A helix-borne tryptophan, hydrogen bonded to the starting design, is the landmark of this site on a nitroreductase family deazaflavin-dependent oxidoreductase from Blastococcus sp. TF02A-26. The binder is a 93-residue minibinder. All structures and outcomes here are computed from models of the interface, not measured.

Target: MAQYQQIDASLFGPDHVRRYRETDGEVGYLWNGVPILLLTTTGRKSGEPRTTPLIFTPHGSDFLVVASQGGAPTHPNWYLNLLERPDAEIQVKADRFPVRARTAGDDERTRLWDVVRGPWPNYDVYQERTDRVIPVVVLTPAGRTPRG

Starting design and first parent sequence: GAEDLLKLLDKEDVEFAEEIYILEYDDYVLFVLLFDNGVKIVKIDKNGEKEVLLDDSNINKEDDEKDSNLELELAWALIDYHKAINGKVKKYK

Predicted starting complex, target first:
């Protein structure tokens, strides 16, 4: 479990995304010992691209991300964006490529929860904090040629 | 008490935060401020010196599609840790 530690505010929000992109993840890929990807969704209200750094767990050819927000009572905007339009893009270090998102179903979610809580056990406490079933999102690479 | 240190926080932050957690330690206090769409973490030591550790607040709500995912993961990890070692956590609002 994380303890108080020195926080680098430039690794959050727009600065985290910018530095991650500028350095191909050399800055920003590791966060508190866990790997970060950049997820770009289409804003459901604006139609604009929205990029969010997220903890991820590789799983076969897929990438798992968790819509936890520390156990907040509402889903994150990136998840709501994916419900509207599941076509997205991720960047992992230097690699940028399209993905298609889906929410893990009940039995699958139970199994994948065991996978994602390994690197970040705090997910268990987050789920206990909220009545919403925190989604586990499966990001599957789409096609052989990345868009853009 | 630790509540008296709230006056060292920016008045706008205290006004617009929806929740403020007070994490007391021996030599300092962490204030975790949760906004409608954001989070701010401020450390105030026993000498009254303030350090903003994280500023991801969206007080003006100008971007209602903003996410604070890693920021919230950290904030709740800090709150949950404090609660685990002290049995409780103090909340101002």
């Amino acid at each position: 479990m994380a303890q108080y530690q020195q926080i680098d505010a430039s690794l959050f929000g727009p600065d985290h995304v910018r530095r991650y992109r500028e350095t191909d993840g050399e800055v920003g890929y590791l966060w508190n010992g866990v790997p970060i990807l950049l997820l770009t969704t289409t804003g459901r209200k604006s139609g604009e691209p929205r990029t969010t750094p997220l903890i991820f767990t590789p799983h076969g050819s897929d990438f798992l991300v968790v819509a936890s927000q520390g156990g907040a009572p509402t889903h994150p905007n990136w998840y709501l964006n994916l419900l509207e339009r599941p076509d997205a893009e991720i960047q992992v270090k230097a690699d940028r490529f399209p993905v298609r998102a889906r929410t893990a179903g009940d039995d699958e979610r139970t199994r994948l929860w065991d996978v994602v809580r390994g690197p970040w056990p705090n997910y268990d406490v987050y789920q206990e904090r909220t009545d919403r079933v925190i989604p586990v999102v499966v990001l599957t690479p789409a096609g052989r040629t990345p868009r853009g | 008490g630790a509540e008296d240190l709230l006056k060292l926080l920016d008045k706008e932050d205290v006004e617009f935060a929806e929740e403020i957690y007070i994490l007391e330690y021996d030599d300092y206090v962490l204030f975790v401020l949760l906004f409608d769409n954001g989070v701010k973490i401020v450390k105030i030591d026993k000498n009254g010196e303030k350090e903003v550790l994280l500023d991801d607040s969206n007080i003006n709500k100008e971007d209602d599609e903003k996410d604070s995912n890693l920021e919230l993961e950290l904030a709740w990890a800090l709150i949950d840790y404090h609660k685990a070692i002290n049995g409780k956590v103090k909340k101002y609002k």

## Variant 1: E73R

E73R is predicted to weaken binding greatly. Glu73, in the binder's fourth helix, hydrogen bonds to target Ser68 and Tyr126. Arginine yields no reliable pose, so its contacts are unknown, though a longer, positive side chain may be hard to accommodate here.

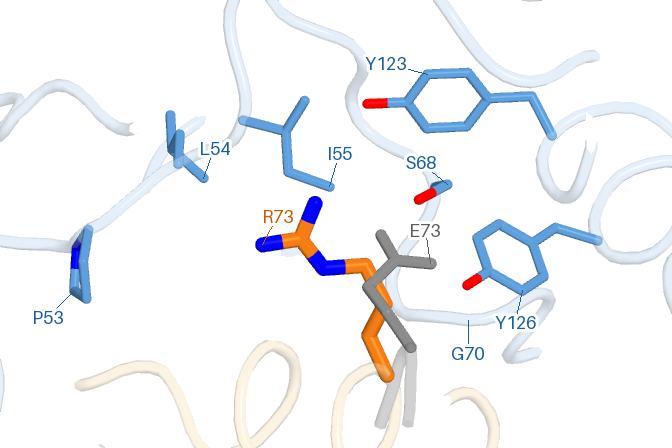
E73R near target Ser68 and Tyr126, with the old side chain gray, the new one orange and target residues blue. Dashes in these pictures mark polar contacts in a single prediction; the text goes by what most predictions agree on, which may be fewer bonds.

## Variant 2: L72Y

L72Y leaves predicted binding essentially unchanged. Leucine at this helical position rests against target Gln69, and tyrosine also reaches Gly70 and Ala72. Binder Glu73 meanwhile trades some hydrogen bonding for packing, and the changes may cancel.

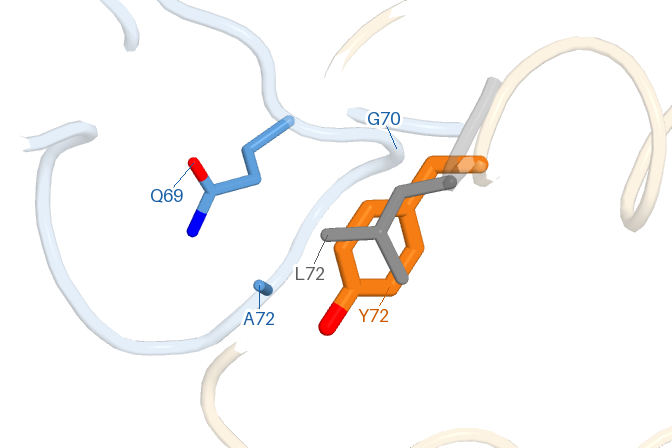
L72Y beside target Gln69, Gly70 and Ala72.

## Variant 3: S68N and N69Q

Together, S68N and N69Q are predicted to strengthen binding. In the binder's loop, Asn68 hydrogen bonds to target Gln69, which serine only grazed. In the adjoining helix, binder Gln69 keeps asparagine's hydrogen bond to target Trp78 and adds others to the backbone of target Val66, Ser68 and Gln69. Its extra methylene plausibly brings the amide within reach, though the substitutions share the credit. Both enter the parent sequence.

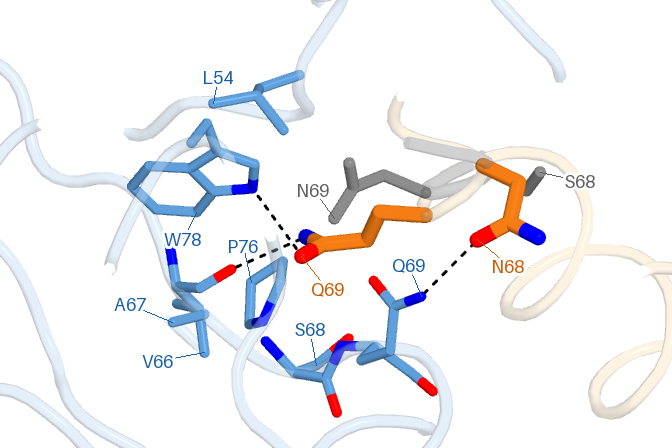
N69Q and S68N near target Val66, Ser68, Gln69 and Trp78.

## Variant 4: D63E and N68S

Combining D63E with N68S is predicted to impair binding. Binder loop residue Asp63 forms a salt bridge with target Arg50, which glutamate loses despite having the same charge. Serine gives up Asn68's hydrogen bond to target Gln69, and binder Asp64 loses its bridge to target Lys45. Any of these losses could contribute.

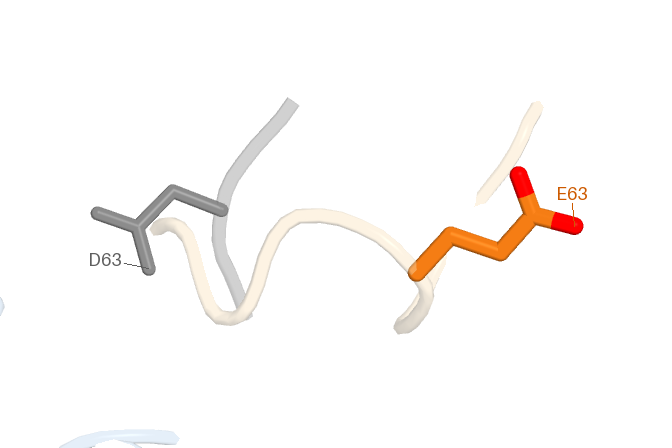
D63E, with the old binder laid onto the new pose and no target residue near enough to draw.

## Variant 5: D80T

On its own, D80T is predicted to improve binding. Asp80, in the binder's fourth helix, touches target Val125 and pairs with Arg129. Threonine instead packs against target Asn122 and hydrogen bonds to it, while binder Glu19 takes over the salt bridge to Arg129. The gain may come from adding a polar contact while keeping that arginine paired. Thr80 is carried forward.

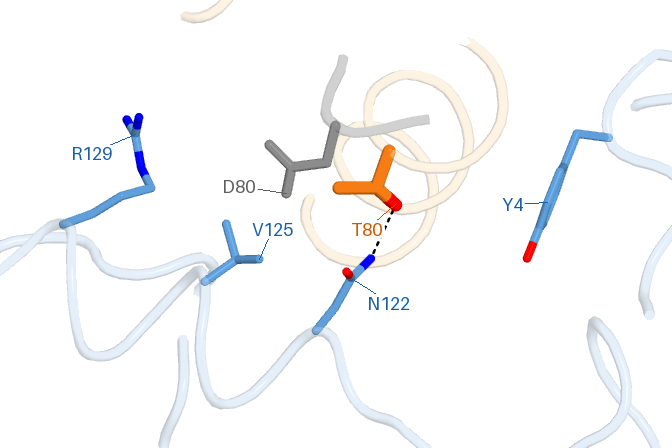
D80T among target Asn122, Val125 and Arg129.

## Variant 6: K66Y and L72T

The pair K66Y and L72T is predicted to weaken binding. Binder loop position 66 keeps its backbone hydrogen bond to target Asn77, and tyrosine adds packing on Pro14. The smaller threonine scarcely reaches target Gln69 and Gly70, which leucine covered, and that loss may outweigh the added contact.

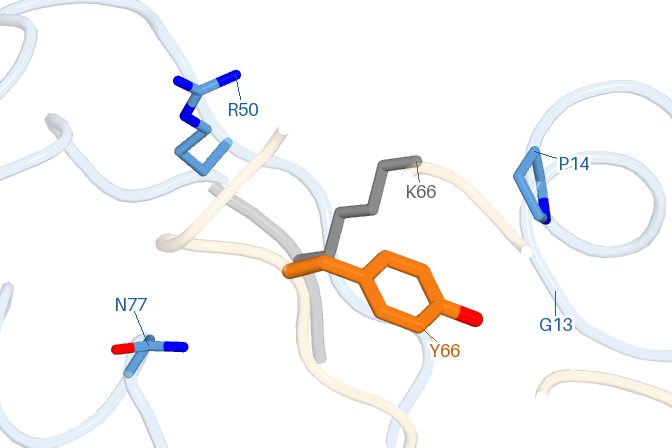
K66Y near target Pro14 and Asn77.

## Variant 7: L33Q

Predicted binding stays about level with L33Q. Neither side chain at this position in the binder's second strand holds a lasting contact with the target, which probably explains the indifference.

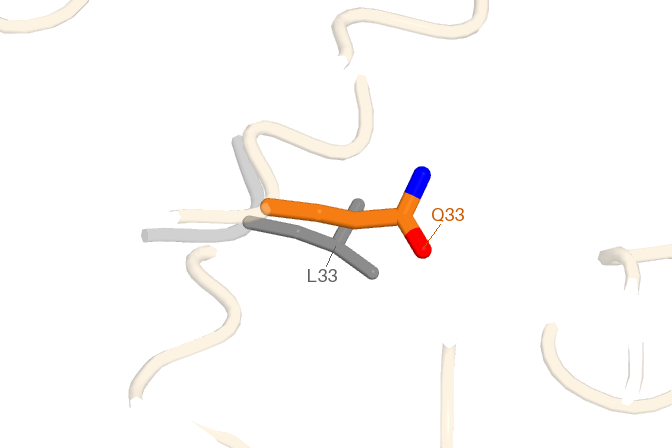
L33Q, with no target residue near enough to draw.

## Variant 8: E19R, Y21A, Y28S and E71D

This set, E19R, Y21A, Y28S and E71D, is predicted to impair binding. In the binder's first strand, Arg19 replaces a salt bridge with a like charge beside target Arg129. Helical Glu71 packs on target Phe12 and hydrogen bonds to the Gly13 backbone, whereas the shorter aspartate hardly reaches either. The two strand tyrosines had only glancing contacts, making positions 19 and 71 the likelier causes.

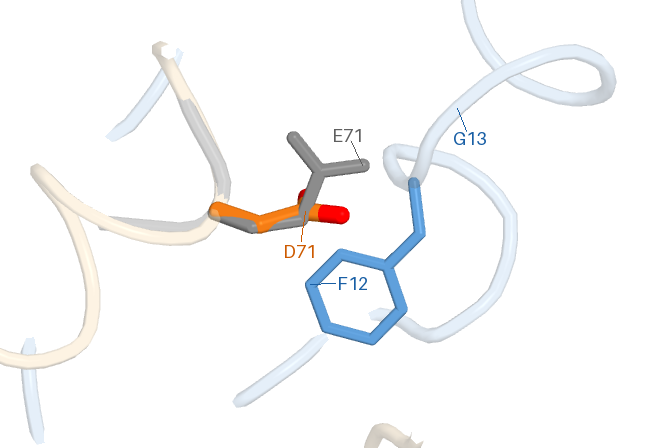
E71D beside target Phe12 and Gly13.

## Variant 9: E19Q and L72F

With E19Q and L72F, binding is predicted to weaken. Glutamine resembles glutamate in shape but lacks the charge to form the bridge with target Arg129. Phenylalanine keeps leucine's contact with target Gln69 but loses Gly70. Since tyrosine was tolerated at binder position 72, the missing bridge seems the stronger suspect.

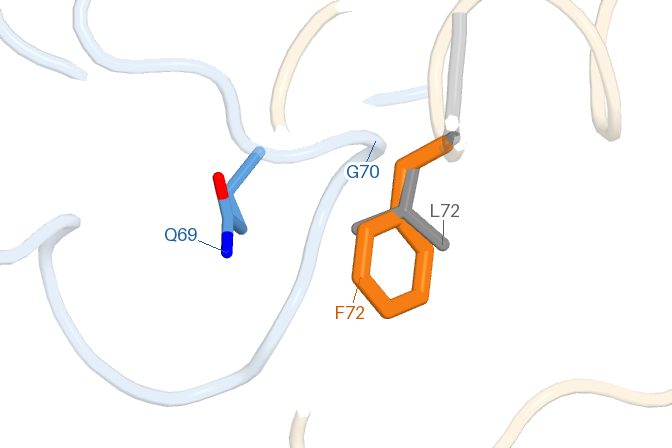
L72F beside target Gln69 and Gly70.

## Variant 10: E65G and E73K

E65G with E73K is predicted to impair binding. Binder loop residue Glu65 hydrogen bonds to target Ser46 and pairs with Arg50, neither of which a glycine side chain can do. Lys73 keeps glutamate's hydrogen bond to target Ser68 and packs more widely, adding Trp31, Ile55 and Tyr123. Its own effect cannot be separated from the loss at position 65.

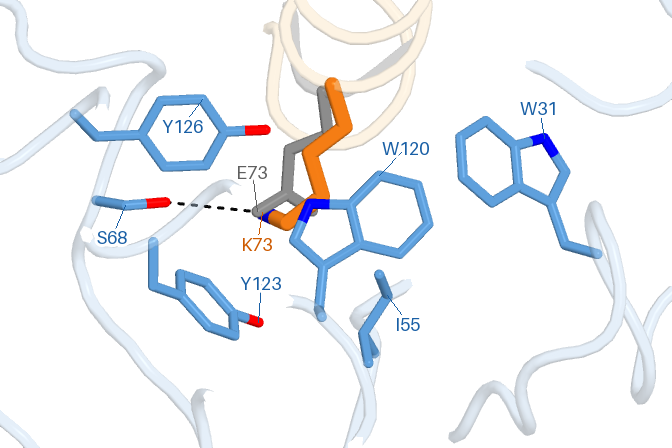
E73K among target Trp31, Ile55, Ser68, Trp120, Tyr123 and Tyr126.

## Variant 11: E19T, Y28E, L34R and E65V

The substitutions E19T, Y28E, L34R and E65V are predicted to weaken binding sharply. Thr19 loses the bridge to target Arg129, and Arg34, on the binder's second strand, brings a positive charge close to that same arginine. Val65 still touches target Arg50 but drops glutamate's polar bonds. Binder Glu28 gains a hydrogen bond to target Tyr4, apparently too little to offset disruption at both arginines.

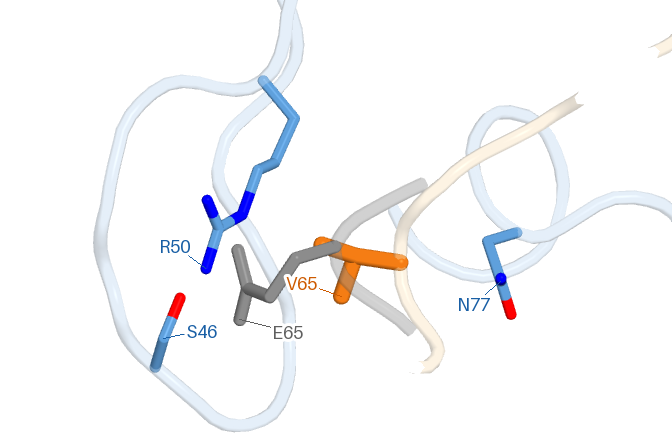
E65V near target Ser46, Arg50 and Asn77.

## Variant 12: D36K, K66Y, E73D and H82Y

As a group, D36K, K66Y, E73D and H82Y are predicted to strengthen binding. Asp73 exchanges glutamate's hydrogen bond to target Ser68 for one to Tyr126, and adds packing on Trp31 and Ile55. A short acid may fit well among these bulky neighbors. Binder Tyr66 keeps the backbone bond to target Asn77 and now touches Gly13. Binder positions 36 and 82 have no persistent target contact before or after. No substitution is isolated, and all four join the parent sequence.

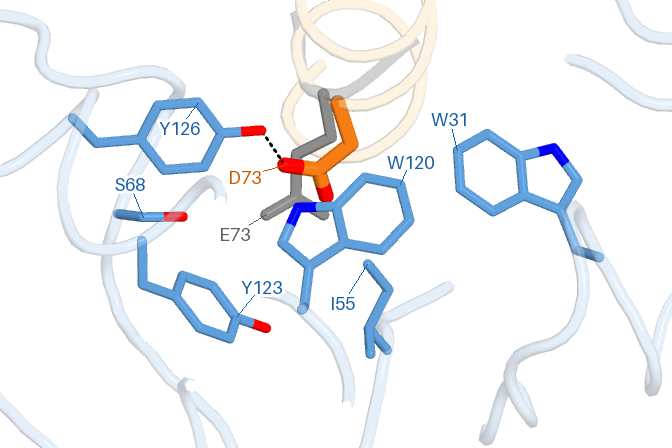
E73D among target Trp31, Ile55, Trp120 and Tyr126.

## Variant 13: Y28H, L34A, L53K and Q69R

Changing Y28H, L34A, L53K and Q69R at once is predicted to impair binding severely. Binder Arg69 still hydrogen bonds to target Gln69 but loses glutamine's bonds to Val66, Ser68 and Trp78. Unlike an amide, its side chain cannot accept a hydrogen bond, which may matter here. In the binder's strands, Lys53 gives up leucine's packing on target Ile7, while positions 28 and 34 have little contact either way.

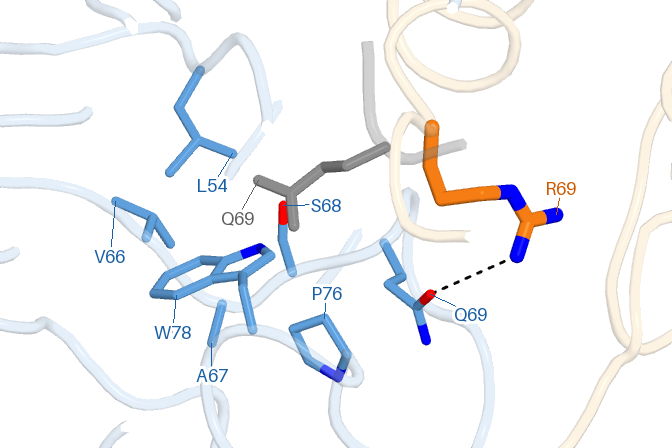
Q69R near target Val66, Ser68, Gln69 and Trp78.

## Variant 14: E19D, K43R, I59R and E65K

Binding is predicted to weaken under E19D, K43R, I59R and E65K. Asp19 keeps the charge but loses target Arg129, probably for lack of reach. Lys65 merely packs on target Arg50, giving up the salt bridge and the hydrogen bonds to Lys45 and Ser46. Neither new arginine, in binder strand three or helix three, engages the target steadily.

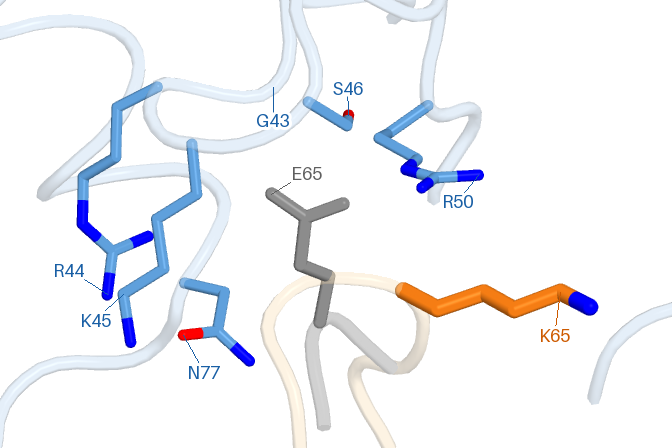
E65K near target Lys45, Ser46 and Arg50.

## Variant 15: L53I and Q69Y

L53I alongside Q69Y is predicted to impair binding. Binder Tyr69 lies against target Gly13, Pro14 and Pro53, without any of glutamine's hydrogen bonds, so the ring seems a poor replacement for the amide. Isoleucine also loses leucine's packing on target Ile7 and may share responsibility.

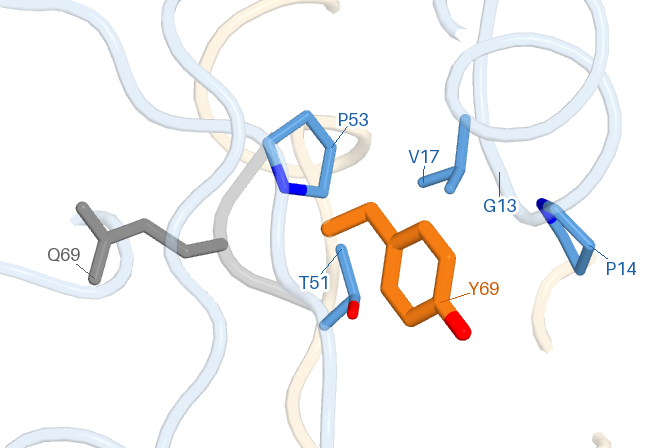
Q69Y near target Gly13, Pro14 and Pro53, with the old binder laid onto the new pose.

## The resulting design

The best design is variant 12, carrying D36K, K66Y, S68N, N69Q, E73D, D80T and H82Y. It is predicted to bind far more strongly than the start, with a confidently modelled interface.

Final sequence: GAEDLLKLLDKEDVEFAEEIYILEYDDYVLFVLLFKNGVKIVKIDKNGEKEVLLDDSNINKEDDEYDNQLELDLAWALITYYKAINGKVKKYK

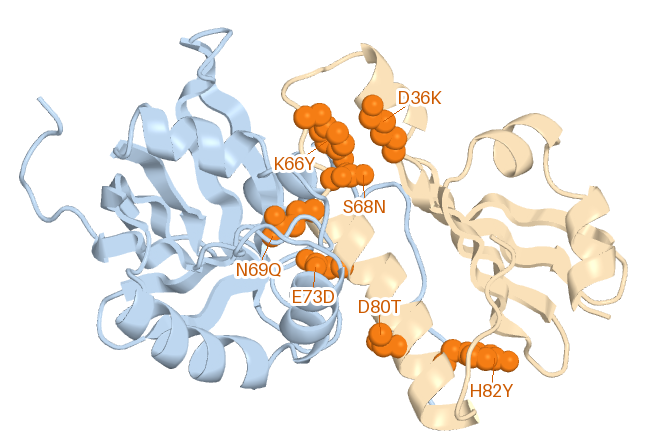
The final complex, with the target pale blue, the binder pale orange and side chains that differ from the start as orange spheres.

## What this target wants

The predictions favor an acidic binder loop leading into a closely packed helix. In the loop, Asp63, Asp64 and Glu65 meet target Lys45, Ser46 and Arg50, while Asp67 bonds to the backbone of Asn77 and Trp78. Amides at binder positions 68 and 69 suit the polar groups around target Gln69 and Trp78.

Further along, the models favor binder Glu71 at target Phe12 and Gly13, a short acid at 73 near Tyr126, and threonine at 80 for Asn122, with binder Glu19 pairing with Arg129. Binder Leu53, Leu70 and Leu74 supply nonpolar packing around target Ile7, Trp31 and Ile55. Of all these preferences, only Thr80 is supported by a gain from a lone substitution.

The predictions disfavor arginine at binder position 73 most directly. Combined variants also argue against positive charge near target Arg129, replacing Glu19 or Glu65, and arginine or tyrosine at binder position 69.